# A minibinder against an SseB-like protein

The starting design was an 82-residue minibinder that laid two helices against a type III secretion system SseB-like protein from Actinomycetes.

Target: MDAARLAALETAALEVEQHVAADGWDAPPRLFALVPTAELLAAEPALAVQLGPADPEALTPVEQEDLPEHDTLDELLAGIGWPEGVLGAALVVERLVLPPEAEAGMPGDEQEALDWLSSHPQRQEVRVAVAVLRDGPRACVLRMRAHEEEVLRGPDLVPALAEALAATLAD

Starting binder: MIIDPFDLYMLILIQLDEEMDEAVEAGDEARYRRLERIFDDLVETLEASGVEYDRAYGEFVRNEDGGRYRYPRRRRDAFERR

Folding the sequences together gives this model.
């Protein structure tokens, strides 16, 4: 594992979170390919001339538009695959979560549960950006809507999400 | 995919603790205080929601299946908080 590549992955995770944050909250999931910046510039000579050479380890997030129809995040990710030139992926999602014991009153019916969650006084809203590379490195950033002034960074803040995203890169 | 809320809250508190340590190491008191406010707010939210605090071990505990988690309870004030 290259320390410079890991730092580029961490930078990419922060960049996609900030990019999505500029559009505000209450957004659908957004998905990004992570490609070597040098390869992107090689394919776009006008940009290479304009921007100059990239650091060898730099990663550029490329947003994937027109995501497949899905009801759940698992369904979305199940339909995702990546060509070999894509070194990794990043995903930005918003989650509405409750503190643990508060879930005890959740209705069993799915529509009733969603209504109940959205009006719960202890609900927390988080934006999670997860970035992973094919060969294992991970980065995650998390922002709480109630505390927008800080973003938290760590490789495994939401391990289940990182694992799900990494699975899309497996051939 | 299901993100267990208890696990998420505990991972956030662990990460806050680590970043507060980094703020101390960097001498960044302003950041330390911002992180501390978030930490204290989350702890208050957990306690208000009914998450059990085991005083004998200084740990928040999950009531079901006998699970036990080691989580920061309180931090000593590295900047001599008033």
């Amino acid at each position: 594992m290259d320390a410079a590549r890991l730092a580029a992955l961490e930078t990419a995770a922060l960049e996609v979170e900030q990019h999505v944050a500029a559009d505000g909250w209450d957004a659908p999931p957004r998905l990004f390919a992570l490609v070597p910046t040098a390869e992107l510039l090689a394919a776009e000579p006008a940009l290479a001339v304009q921007l100059g050479p990239a650091d060898p380890e730099a990663l550029t997030p490329v947003e994937q538009e027109d995501l497949p129809e899905h009801d759940t995040l698992d369904e979305l990710l199940a339909g995702i695959g990546w060509p070999e030139g894509v070194l990794g992926a990043a995903l930005v999602v918003e989650r509405l979560v409750l503190p643990p014991e508060a879930e005890a009153g959740m209705p069993g019916d799915e529509q009733e549960a969603l209504d109940w969650l959205s009006s719960h006084p202890q609900r927390q809203e988080v934006r999670v950006a997860v970035a992973v590379l094919r060969d294992g490195p991970r980065a995650c950033v998390l922002r709480m809507r109630a505390h927008e002034e800080e973003v938290l960074r760590g490789p495994d803040l939401v391990p289940a999400l990182a694992e799900a995203l990494a699975a899309t890169l497996a051939d | 995919m299901i993100i267990d809320p208890f696990d998420l809250y505990m991972l956030i508190l662990i990460q806050l603790d680590e970043e507060m340590d980094e703020a101390v190491e960097a001498g960044d008191e302003a950041r330390y205080r911002r992180l501390e406010r978030i930490f204290d707010d989350l702890v208050e939210t957990l306690e208000a929601s009914g998450v059990e605090y085991d005083r004998a071990y200084g740990e928040f505990v999950r009531n079901e299946d006998g699970g036990r988690y080691r989580y920061p309870r309180r931090r000593r004030d590295a900047f001599e908080r008033r």

Binder helix 1 rested on target strand residues V97, L142 and L152, while helix 2 ran from target E150 and H147 to P99. The binder's N-terminus reached target L73 and L161.

All structures and binding outcomes here were computed, not measured. Edited positions belong to the binder, and the residues they touch belong to the target.

## L8P, I12V and L35Q

The first mutant changed L to P at position 8, I to V at 12 and L to Q at 35, where the old residues touched V97, L142 and E150, respectively. It came out behind the start in the prediction, with no reliable pose. Proline may have disrupted helix 1.

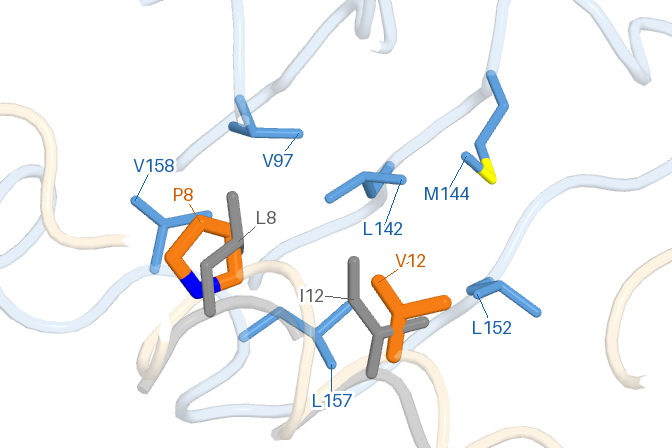
L8P and I12V near V97 and L142, with old side chains gray, new ones orange and target residues blue. In every panel, a dashed line is a polar contact in that particular model; the description keeps to bonds found in a majority of the models.

## E19K, I38N and T45E

The edits were E to K at position 19, I to N at 38 and T to E at 45. Binder E19 had touched L152 and hydrogen-bonded to R153's backbone, I38 had met H147 and E150, and T45 had met P99. Computed binding went down. The new side chains formed a salt bridge with E150 and hydrogen bonds to H147 and Q124, which apparently did not repay the lost contacts.

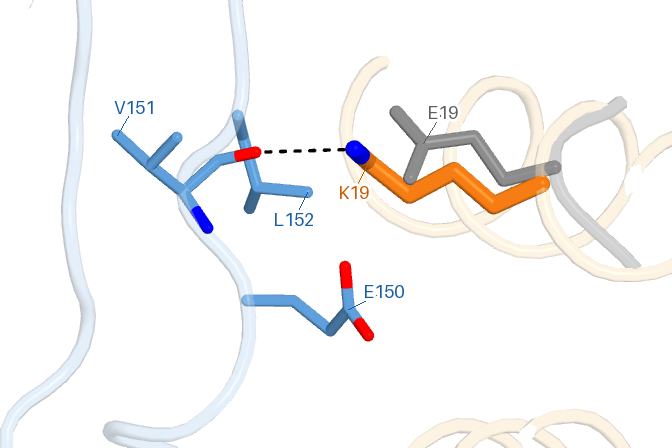
E19K near E150, V151 and L152, with the old binder laid onto the new pose.

## Y9M and G50Y

Y to M at position 9 replaced a ring lying on P99 and P100, and G to Y at 50 replaced a residue grazing E101. Predicted affinity was far lower, and the placement was uncertain. Flexible methionine may cover prolines poorly, or the binder's loop may have needed glycine.

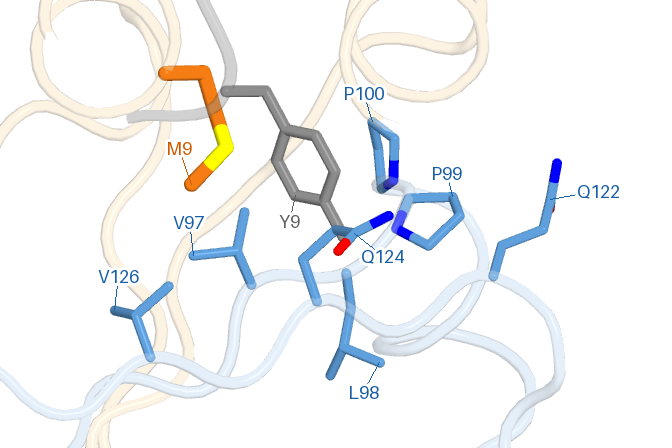
Y9M beside V97, P99 and P100.

## I12L, I38H and S49L

This mutant carried I to L at position 12, I to H at 38 and S to L at 49. The originals contacted L142, the H147/E150 pair and P99, respectively. It underperformed in silico. Without a dependable pose, the cause remained unclear.

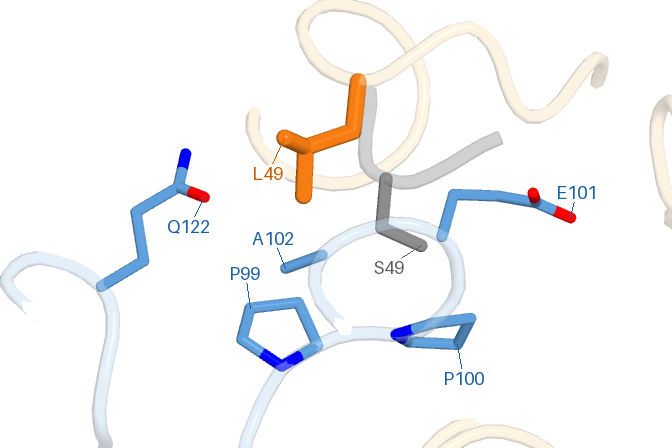
S49L near P99, A102 and Q122.

## T45I

T to I at position 45 altered a residue resting on P99. The mutant came out ahead in the prediction and became the running best. Isoleucine kept P99 and also packed against Q124. Trading a hydroxyl for more hydrocarbon probably improved the fit, consistent with the earlier setback involving glutamate here.

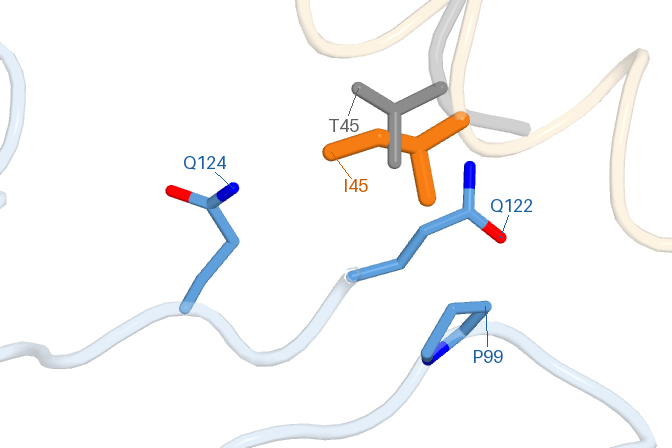
T45I among P99, Q122 and Q124.

## I12K and R37P

I to K at position 12 replaced the side chain on L142, and R to P at 37 replaced one brushing H147 and E149. Computed binding fell sharply, leaving no trustworthy pose. Either a buried charge or a proline inside helix 2 could have been responsible.

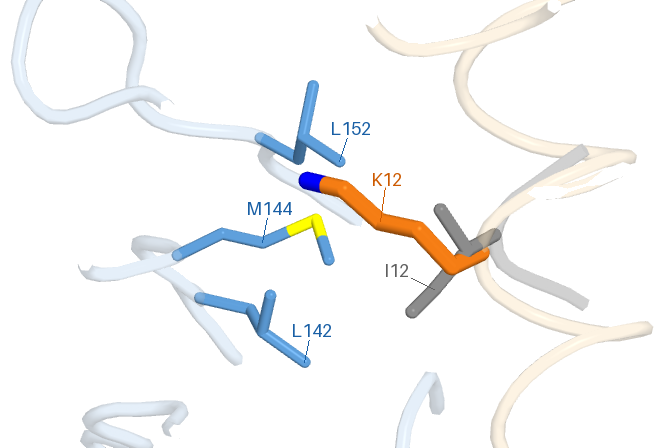
I12K near L142, M144 and L152, with the mutant laid onto the earlier pose.

## L11N and S49Y

Next came L to N at position 11, which had packed on P159, and S to Y at 49, which had only skimmed P99 through E101. Predicted affinity was higher, and both edits were kept. Asparagine hydrogen-bonded to the backbone of D156 and L157, while tyrosine covered P99 and A102 and bonded to Q122. Either could explain the gain, since both supplied partners to polar target groups.

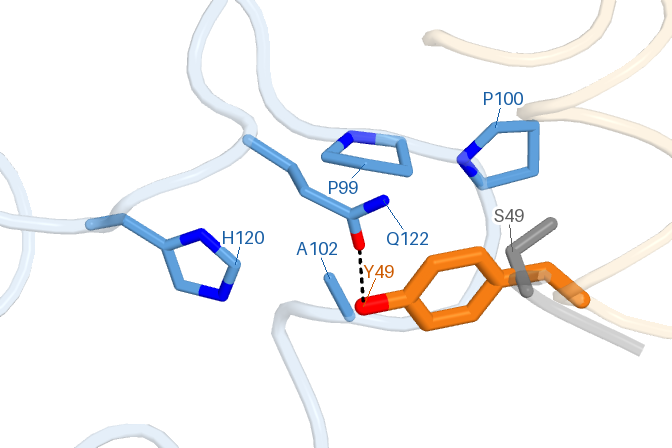
S49Y near P99, A102 and Q122.

## R34K and D41L

R to K at position 34 altered a salt bridge partner of E150, and D to L at 41 removed a hydrogen-bond partner of H147. The mutant came out far behind in the prediction and could not be placed reliably. Leucine cannot make that bond, though lysine may also have substituted poorly for arginine.

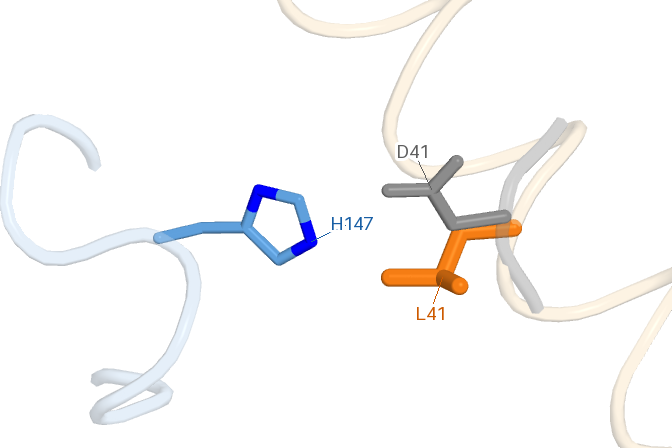
D41L beside H147, with the mutant laid onto the earlier pose.

## I38S and Y49V

I to S at position 38 shrank the residue on H147 and E150, and Y to V at 49 removed the ring contacting P99, A102 and Q122. Computed binding was about level, so the running best stayed. Serine hydrogen-bonded to H147, and valine retained only P99. Either tyrosine was dispensable or the edits offset each other.

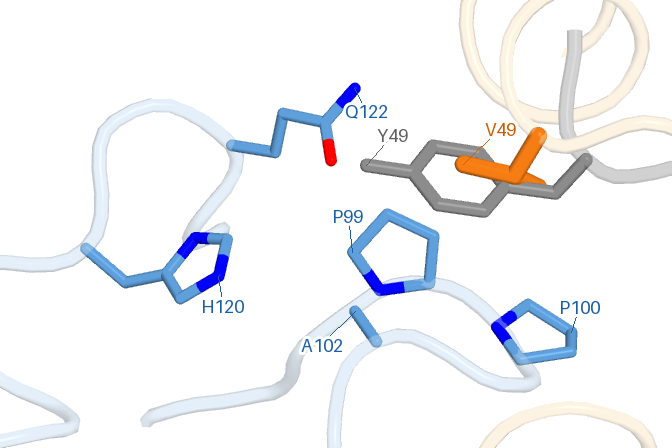
Y49V near P99, A102 and Q122.

## I2L, Y9F and D41E

The edits were I to L at position 2, Y to F at 9 and D to E at 41. Binder I2 had barely reached A160, Y9 had spanned V97 through P100 and Q124, and D41 had bonded to H147. This mutant outperformed in silico and became the running best.

Leucine took over much of binder M1's role, packing on L73, D74, A160, L161 and A164 and adding a backbone hydrogen bond with L161. Phenylalanine covered V97 through P99, glutamate kept H147, and binder P5 gained a backbone bond with L98. Better N-terminal seating plausibly helped, though no edit was isolated.

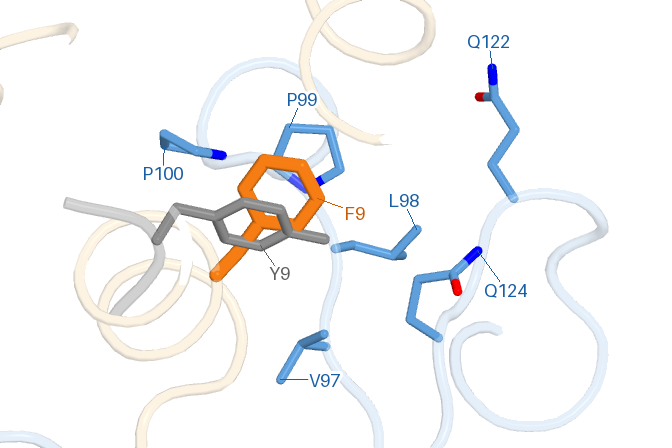
Y9F against V97, L98 and P99.

## L2I, R62K and Y71H

L to I at position 2 revisited the patch around L161. It came with R to K at 62 and Y to H at 71, which had grazed and hydrogen-bonded to E101, respectively. Predicted affinity barely moved, and nothing was kept. Isoleucine held most of leucine's contacts, weakening the case that leucine itself drove the previous gain. Histidine lost E101 at little apparent cost.

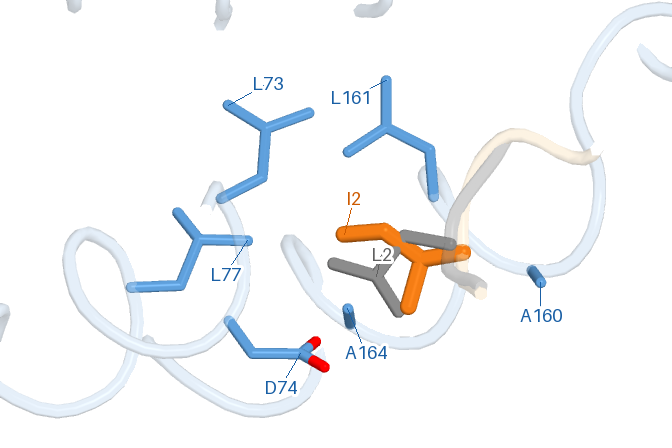
L2I among L73, A160, L161 and A164.

## L8F and E19Y

L to F at position 8 enlarged a residue nestled among V97, L142, L157 and V158. E to Y at 19 replaced the contact with L152 and R153's backbone. Computed binding dropped steeply. Tyrosine kept those partners, but phenylalanine reached V126 and left L157 and V158, while binder L2 lost its backbone bond. The ring at 8 may have been too bulky.

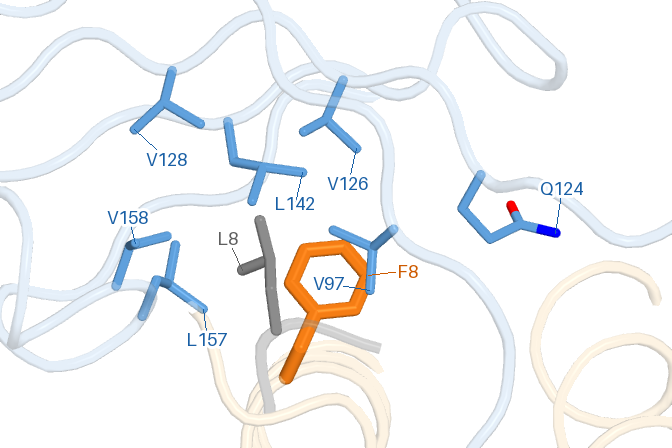
L8F among V97, V126, L142 and L157.

## L2D and I12F

L to D at position 2 put a charge where leucine had met L73 and L161. I to F at 12 enlarged the residue on V97 and L142. The mutant underperformed badly in silico. The pose shifted, aspartate made no steady contact, and phenylalanine lay on L142, M144 and L152. Charge on a greasy patch and crowding were both plausible causes.

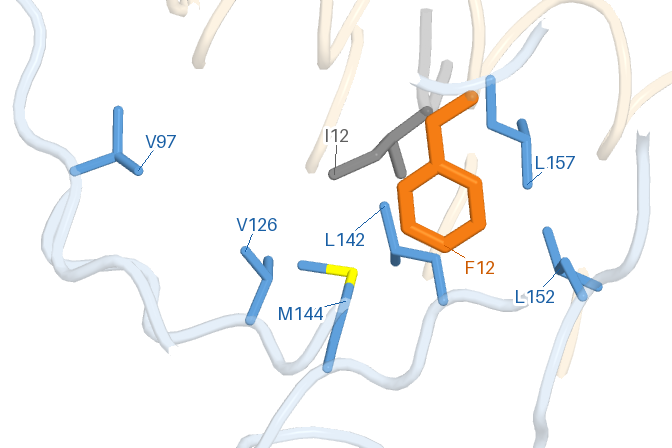
I12F near V97, L142, M144 and L152.

## M10I and E41D

M to I at position 10 changed a contact with P100, and E to D at 41 shortened the partner of H147. The prediction was essentially a tie, and the running best stood. Both contacts survived, suggesting that either acid suits H147.

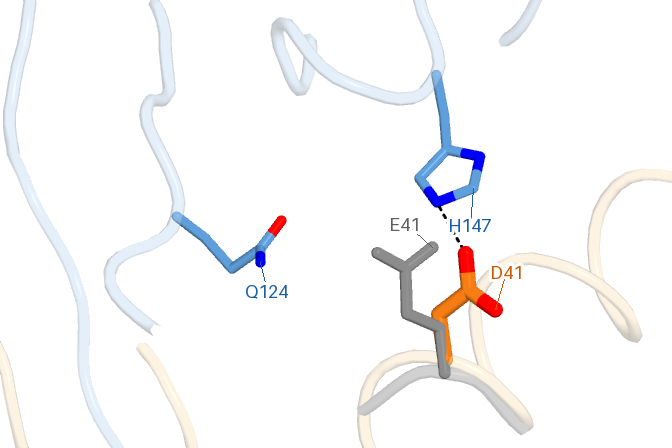
E41D near H147 and Q124.

## G58P and F79Y

G to P at position 58 and F to Y at 79 changed loop residues without steady target contacts. Computed binding went up, and both were kept. Neither new residue engaged the target, although binder Q15 gained G154 and binder R31 bonded to V151's backbone. Proline might have stiffened its loop, but the contacts did not clearly explain the gain.

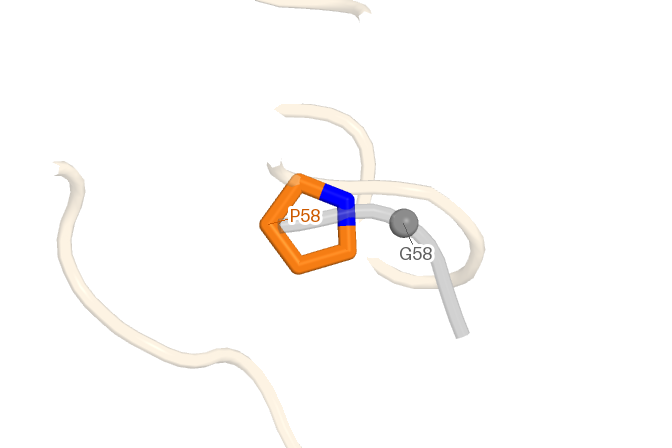
G58P, with the old binder laid onto the new pose and no target residue close enough to draw.

## What the predictions favor

That last mutant was the overall best, with a confidently modelled interface and predicted binding far above the start. It carried I2L, Y9F, L11N, D41E, T45I, S49Y, G58P and F79Y.

Final binder: MLIDPFDLFMNILIQLDEEMDEAVEAGDEARYRRLERIFDELVEILEAYGVEYDRAYPEFVRNEDGGRYRYPRRRRDAYERR

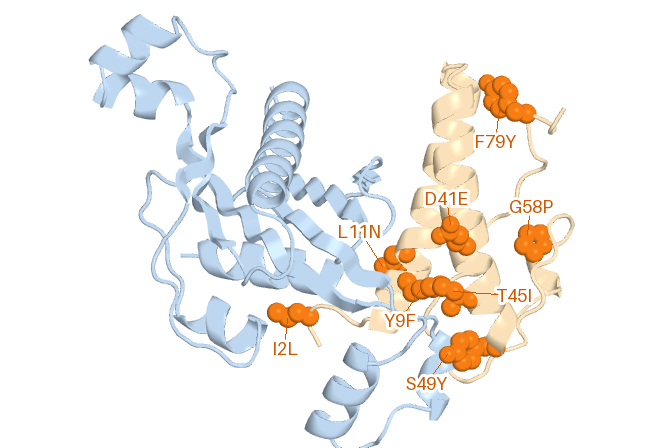
The final complex, with the target pale blue, the binder pale orange and changed side chains as orange spheres.

The predictions favor leucine or isoleucine at binder position 2 against target L161, and leucine at 8 and isoleucine at 12 against V97 and L142. Around target P99, they favor an aromatic at 9 and isoleucine at 45, the only edit tested alone. Position 49 seemed more permissive.

At the polar margins, the favored design used asparagine at 11 and glutamate at 19 for the target's backbone, arginines at 31 and 34 for E150, and an acid at 41 for H147.

Prolines within the helices, charge at 2, 12 or 45, rings at 8 or 12, and leucine at 41 look best avoided, though each was tested only alongside other edits.